# Changing an antibody Fv against Evasin-4

The target is Evasin-4 from Rhipicephalus sanguineus: EVPQMTSSSAPDLEEEDDYTAYAPLTCYFTNSTLGLLAPPNCSVLCNSTTTWFNETSPNNASCLLTVDFLTQDAILQENQPYNCSVGHCDNGTCAGPPRHAQCW

The starting heavy (HC) and light (LC) chains, each numbered sequentially: VH: QVQLVQSGAEVKKPGASVKVSCKASGYTFTDYLLNWVRQATGQGLEWMGWMLPKHGIAGYAQKFQGRVTMTRNTSISTAYMELSSLRSEDTAVYYCARDREEFLFMSLDGMDVWGQGTTVTVSS VL: QSVLTQPPSVSAAPGQKVTISCSGSSSNIERGSVYWYQQLPGTAPKLLIYSNNERPSGIPDRFSGSKSGTSATLGITGLQTGDEADYYCGTSKSSPFQPVVFGGGTKLTVL

Predicted starting complex, target first:
Amino acid sequence: EVPQMTSSSAPDLEEEDDYTAYAPLTCYFTNSTLGLLAPPNCSVLCNSTTTWFNETSPNNASCLLTVDFLTQDAILQENQPYNCSVGHCDNGTCAGPPRHAQCW
Amino acid sequence: QVQLVQSGAEVKKPGASVKVSCKASGYTFTDYLLNWVRQATGQGLEWMGWMLPKHGIAGYAQKFQGRVTMTRNTSISTAYMELSSLRSEDTAVYYCARDREEFLFMSLDGMDVWGQGTTVTVSS
Amino acid sequence: QSVLTQPPSVSAAPGQKVTISCSGSSSNIERGSVYWYQQLPGTAPKLLIYSNNERPSGIPDRFSGSKSGTSATLGITGLQTGDEADYYCGTSKSSPFQPVVFGGGTKLTVL
Repeated sequence: EVPQMTSSSAPDLEEEDDYTAYAPLTCYFTNSTLGLLAPPNCSVLCNSTTTWFNETSPNNASCLLTVDFLTQDAILQENQPYNCSVGHCDNGTCAGPPRHAQCW
Repeated sequence: QVQLVQSGAEVKKPGASVKVSCKASGYTFTDYLLNWVRQATGQGLEWMGWMLPKHGIAGYAQKFQGRVTMTRNTSISTAYMELSSLRSEDTAVYYCARDREEFLFMSLDGMDVWGQGTTVTVSS
Repeated sequence: QSVLTQPPSVSAAPGQKVTISCSGSSSNIERGSVYWYQQLPGTAPKLLIYSNNERPSGIPDRFSGSKSGTSATLGITGLQTGDEADYYCGTSKSSPFQPVVFGGGTKLTVL
């Protein structure tokens, strides 16, 4: 349902660094021009090597404000950046005032 | 007010294990990543890994994979780092350090609160 | 050997300015965030600069950070004898849960 996540725990081997990252945890966010966004319910889905779990984003974390759920299918089919509104988490709810961004 | 207090100095023989504790106070222990960093005498800082206390999940630097275990007891807000198969080059001061922001802010803000350090000496 | 390269030492007189360089790569400094730590003798490191150029509360503005390409710089103006310490740069990639990389450290002597 969320278009694209950005967080990855996999190491980036193309950079030829002498150190290798090993991170057994991945959390899923929406990309935006204002940074990574928690979902509208401020409940971030995370995966460890053994389990999936949700975590509530802290207050003031950036989050996706969703205006109209019914247009979601059209956005995903285009595979293009889309206009989005950004709020902040307030006790597990994404609240305004909205800031406009591009999401992907 | 925010504080990390570590266990006292240890003297160990090669081949033994050491377990260092780090007790947190003044903040919500489960909301922040905790790092372990060591420093041999006259040497630089060396990152060992991170621990997410809420879930007990840890990521280790490749150098320590297989020898280090990071755990915690959330009921007493205490983290632990255990290093096994000790060698003389493991002689160092071991620090726990908290990330500056809660882990779901996803900002890379460094470590703002450090424990006082625990000296571990490995000698024959 | 450190992935991030710092000069082993720098020195300057009280009141002067000094810079400490930190050289890395596209995968750490350029794409990640740079932190600086001050370590006074016998103490734990103290966060001095985060997010390349931000100062935590309580750090005076005579400490500054910058980054360009694969290099970062810590600047200290108005040097005081209390600034004599070891200084470490560190980075993480822009993604969370990635390893922290430190420089080898720079000893600042104030003479």

All structures and binding outcomes here are computed predictions, not assay measurements.

## HC H55→Y and M106→L

What do HC H55→Y and M106→L do to predicted affinity?

They lower it, so the starting design remains the incumbent. HC H55 touches target F53 and hydrogen-bonds to target E55, while HC M106 lies against target F29 and L36. The variant cannot be placed reliably, and this step cannot separate the changes.

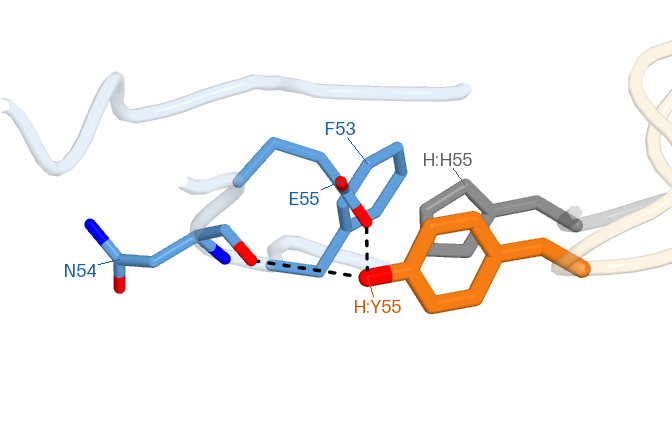
HC H55→Y, old side chain gray and new orange, with target F53, N54 and E55 in blue. In every panel, a dashed line is a polar contact in that particular model; some don't hold up in repeat predictions, and the text doesn't count them.

## HC H55→R and LC P96→F

With HC H55→R and LC P96→F, is modelled binding tighter, looser or the same?

Tighter, and both are kept. The arginine retains target F53, forms a salt bridge with E55 and hydrogen-bonds to the N54 backbone. LC F96 reaches target P11 and T26, where proline had no steady partner. Charge pairing and added nonpolar contact may both help, though the pose also shifts.

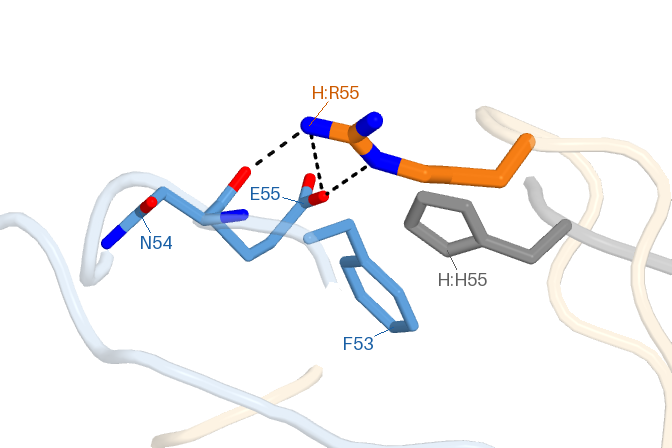
HC H55→R with target F53, N54 and E55.

## LC V101→I

What's the binding verdict on LC V101→I?

No real difference is predicted, so valine stays. In the incumbent it has no steady target contact, and neither does isoleucine. The pose moves, but the extra carbon apparently finds nothing to cover.

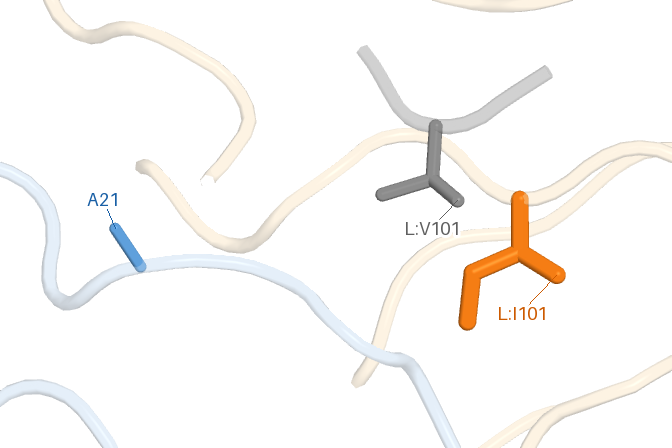
LC V101→I with target A21.

## LC S95→N

What does LC S95→N do to expected affinity?

It lowers it, and serine stays. Asparagine adds a hydrogen bond to target N31 where serine had no lasting contact. However, the binder shifts, parting HC R55 from the target N54 backbone and LC K93 from target D17. Such losses may outweigh the new bond.

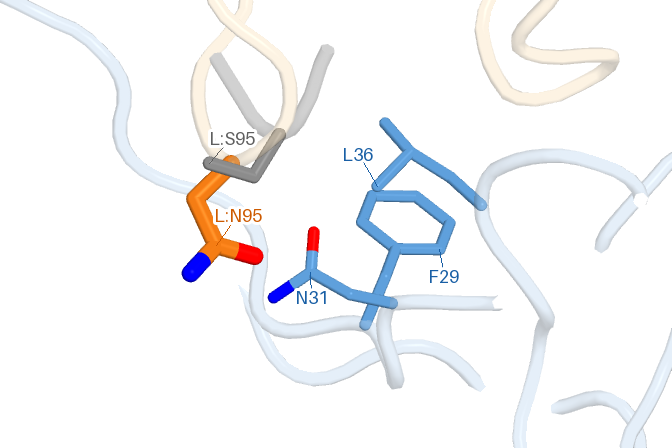
LC S95→N with target F29, N31 and L36, the old binder overlaid on the new pose.

## HC K54→R and R55→T

Do HC K54→R and R55→T tighten predicted binding, loosen it or leave it alone?

They loosen it greatly and are dropped. Both original residues form salt bridges with target E55, and the variant has no dependable pose. Arginine preserves the charge at HC 54, so the short, neutral threonine is the likelier cause, though it is not tested alone.

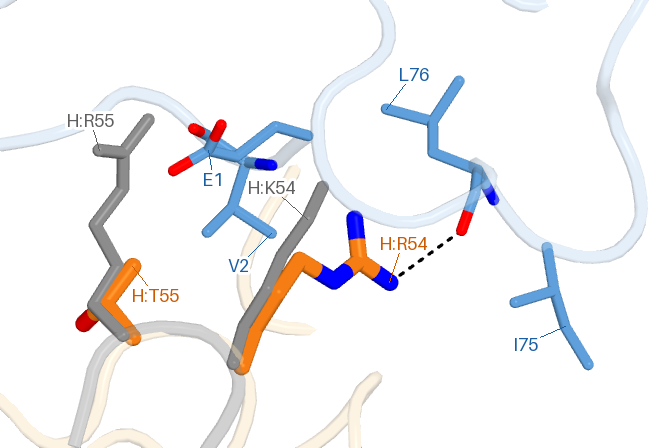
HC K54→R and R55→T with target E1, V2, I75 and L76, the old binder overlaid on the new pose.

## LC K93→F

What's the verdict on LC K93→F?

Unfavorable: computed binding weakens, and lysine stays. Phenylalanine cannot reproduce its salt bridge with target D17. With the variant's placement uncertain, either lost charge or added bulk could be responsible.

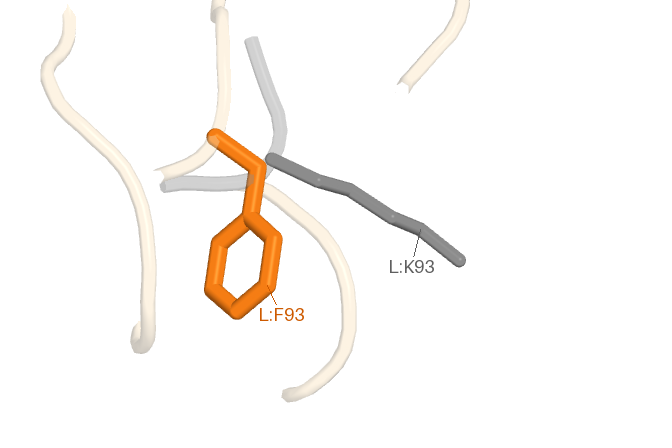
LC K93→F, the old binder overlaid on the new pose, with no target residue near enough to draw.

## HC F105→G, LC F97→N and LC Q98→R

What do HC F105→G, LC F97→N and LC Q98→R do to predicted affinity?

They raise it, and all three join the incumbent. HC F105 lies against target P58, N60 and A61, whereas glycine only grazes P58. LC 97 trades target L25, C27 and F29 for A23, and LC 98 loses its hydrogen bond to the target A23 backbone. In the shifted pose, LC F96 gains target C27. These mostly reduced contacts do not explain the improvement.

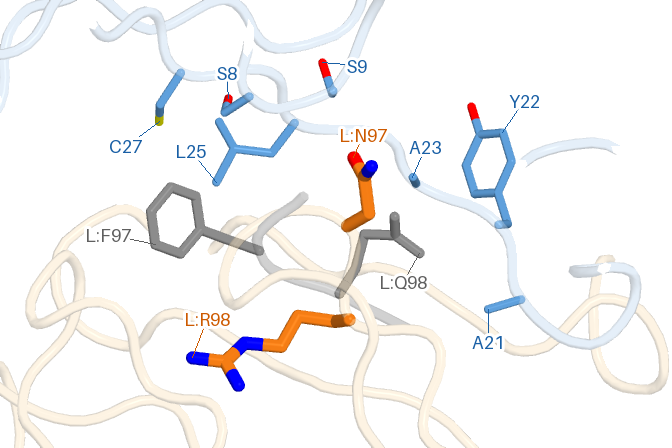
LC F97→N and Q98→R with target S8, S9, A21, Y22, A23, L25 and C27.

## LC K93→G and F96→Y

With LC K93→G and F96→Y, is modelled binding tighter, looser or the same?

About the same, and neither is kept. LC K93, now paired with target D12, gives way to a glycine that just brushes target P3. The LC 96 ring keeps target C27 and exchanges F29 for M5 and L25. The lysine's charge appears dispensable here, hinting that bulk was the earlier trouble at LC 93.

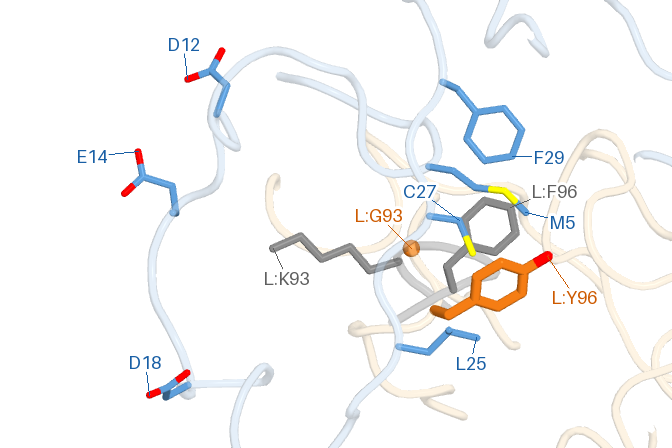
LC K93→G and F96→Y with target M5, D12, E14, D18, L25, C27 and F29.

## HC R55→Y, LC F96→P and LC P99→E

What's the binding verdict on HC R55→Y, LC F96→P and LC P99→E?

Strongly unfavorable: predicted binding is far weaker, and the incumbent stands. The changes remove the arginine paired with target E55 and the ring against target C27 and F29. They also replace a proline beside target D18 with a potentially repelling acid. No reliable pose emerges, and any of these could contribute.

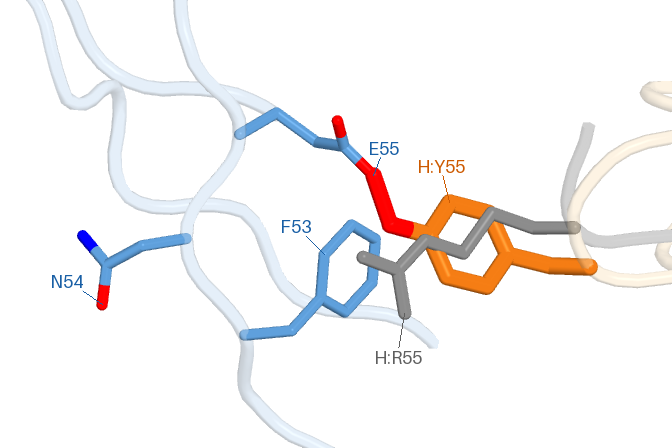
HC R55→Y with target F53, N54 and E55.

## LC F96→Y

What does LC F96→Y alone do to computed affinity?

Nothing meaningful, so phenylalanine stays. Tyrosine keeps target C27 and F29 and adds L25, while HC W50 loses target P24. Either aromatic ring seems to suit this nonpolar patch.

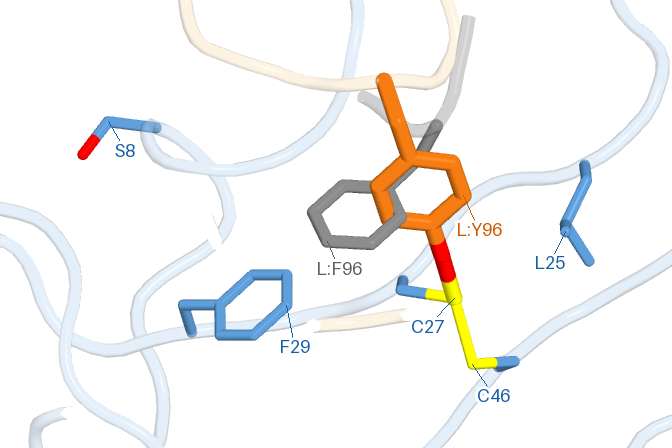
LC F96→Y with target S8, L25, C27, F29 and C46.

## HC I57→L, LC R98→P and LC P99→S

Is binding expected to tighten, loosen or hold with HC I57→L, LC R98→P and LC P99→S?

To loosen, so none is kept. HC 57 retains target F53 and adds S48, LC 98 still lacks a steady partner, and LC 99 moves from target D18 to Y19. These contacts offer no clear explanation, though relocating a proline may reshape the loop.

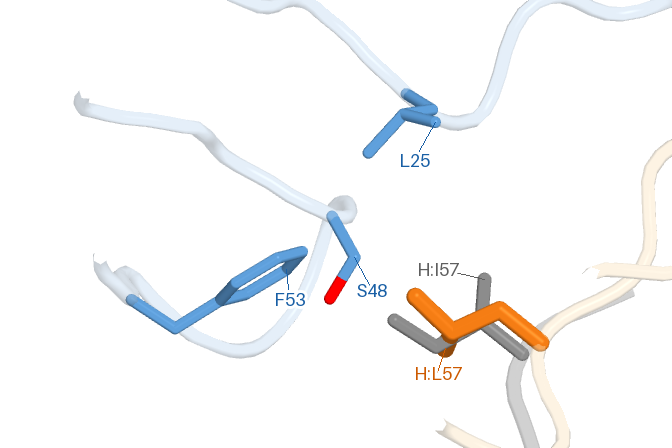
HC I57→L with target L25, S48 and F53.

## LC R31→H

What's the verdict on LC R31→H?

Indifferent: predicted binding holds, and arginine stays. Histidine gives up a salt bridge with target E14 and finds no steady replacement, suggesting that this pairing contributes little.

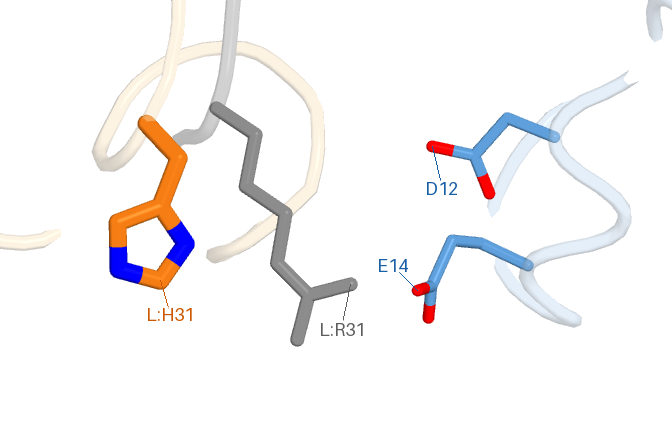
LC R31→H with target D12 and E14.

## HC M106→L

What does HC M106→L alone do to modelled affinity?

It raises it slightly and is kept. Methionine touches only target F29 in the incumbent, while leucine also reaches L36, L37 and A38. Its branched shape may fit this hydrophobic surface better. That points to HC H55→Y as the first step's problem, although the surrounding design has changed.

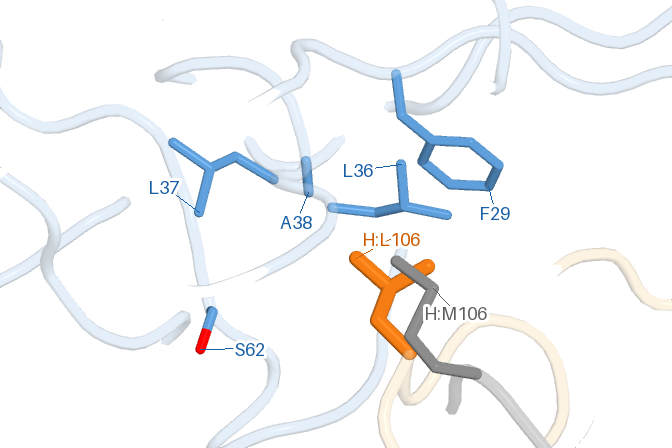
HC M106→L with target F29, L36, L37, A38 and S62.

## HC R55→F, HC L106→I and LC N97→Y

With HC R55→F, HC L106→I and LC N97→Y, is predicted binding tighter, looser or the same?

Far looser, and all are dropped. Phenylalanine cannot form the salt bridge with target E55, isoleucine alters the shape facing target F29 and L36, and tyrosine replaces an asparagine hydrogen-bonded to the target L25 backbone. The pose is too uncertain to apportion blame.

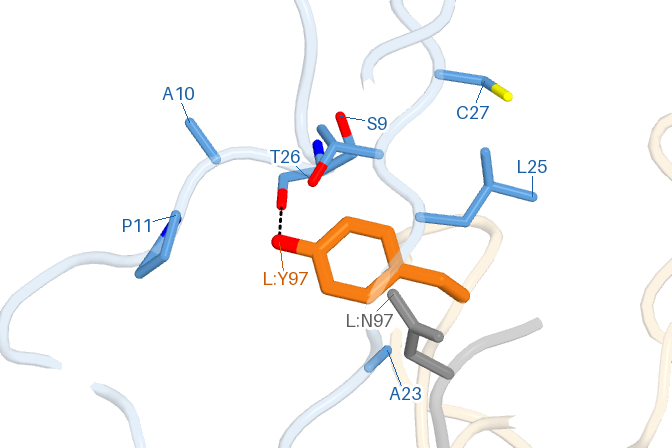
LC N97→Y with target S9, A10, P11, A23, L25, T26 and C27.

## HC L108→Y

What's the binding verdict on HC L108→Y?

Mildly favorable: computed binding is slightly stronger, and tyrosine joins the incumbent. Neither residue steadily touches the target, and HC L104 and L106 lose some contact, so the interface does not account for the gain.

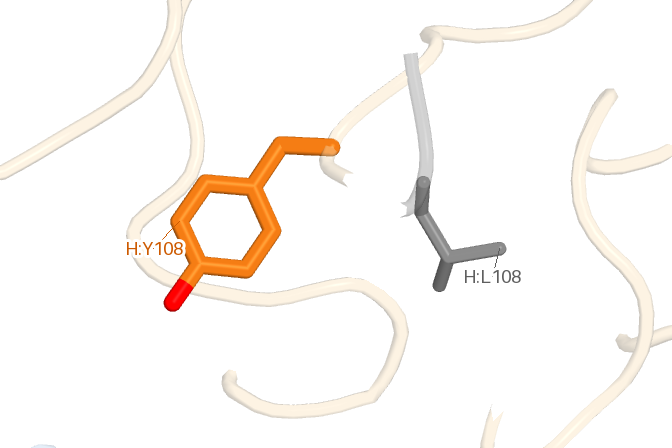
HC L108→Y, with no target residue near enough to draw.

## HC A58→W and F103→V

What do HC A58→W and F103→V do to predicted affinity?

They lower it sharply, and neither is kept. HC A58 only grazes target P24, while HC F103 rests against target L25 and E55. Tryptophan might crowd the interface and valine might leave a gap, but there is no trustworthy pose to confirm either.

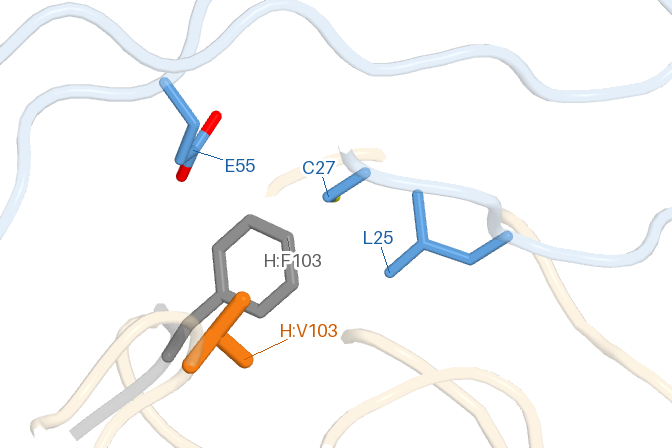
HC F103→V with target L25, C27 and E55.

## The resulting design and what the predictions favor

The best design carries HC H55→R, F105→G, M106→L and L108→Y with LC P96→F, F97→N and Q98→R. It is predicted to bind far better than the start, with moderate confidence in its interface.

Its sequence: VH: QVQLVQSGAEVKKPGASVKVSCKASGYTFTDYLLNWVRQATGQGLEWMGWMLPKRGIAGYAQKFQGRVTMTRNTSISTAYMELSSLRSEDTAVYYCARDREEFLGLSYDGMDVWGQGTTVTVSS VL: QSVLTQPPSVSAAPGQKVTISCSGSSSNIERGSVYWYQQLPGTAPKLLIYSNNERPSGIPDRFSGSKSGTSATLGITGLQTGDEADYYCGTSKSSFNRPVVFGGGTKLTVL

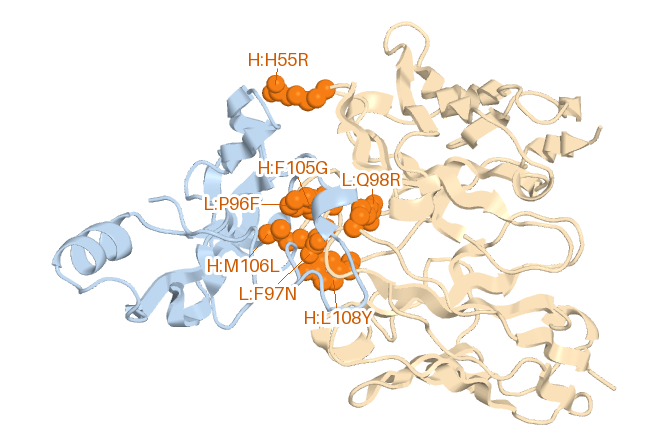
The final complex, target pale blue and binder pale orange, with changed side chains as orange spheres.

The predictions favor positive side chains around target E55, supplied by HC K54 and R55. They also favor nonpolar cover: HC W50 and I57 on target P24 and L25, HC F103 on target L25, and HC L104 on target C27 and V44. Leucine at HC 106 suits target F29 and L36, and phenylalanine or tyrosine at LC 96 suits target C27. Salt bridges to target D12 and E14 seem less important.

The predictions disfavor LC K93→F and S95→N individually. Tyrosine, phenylalanine or threonine at HC 55, replacing LC P99, and pairing HC W58 with V103 also look best avoided, although that evidence comes only from combined changes.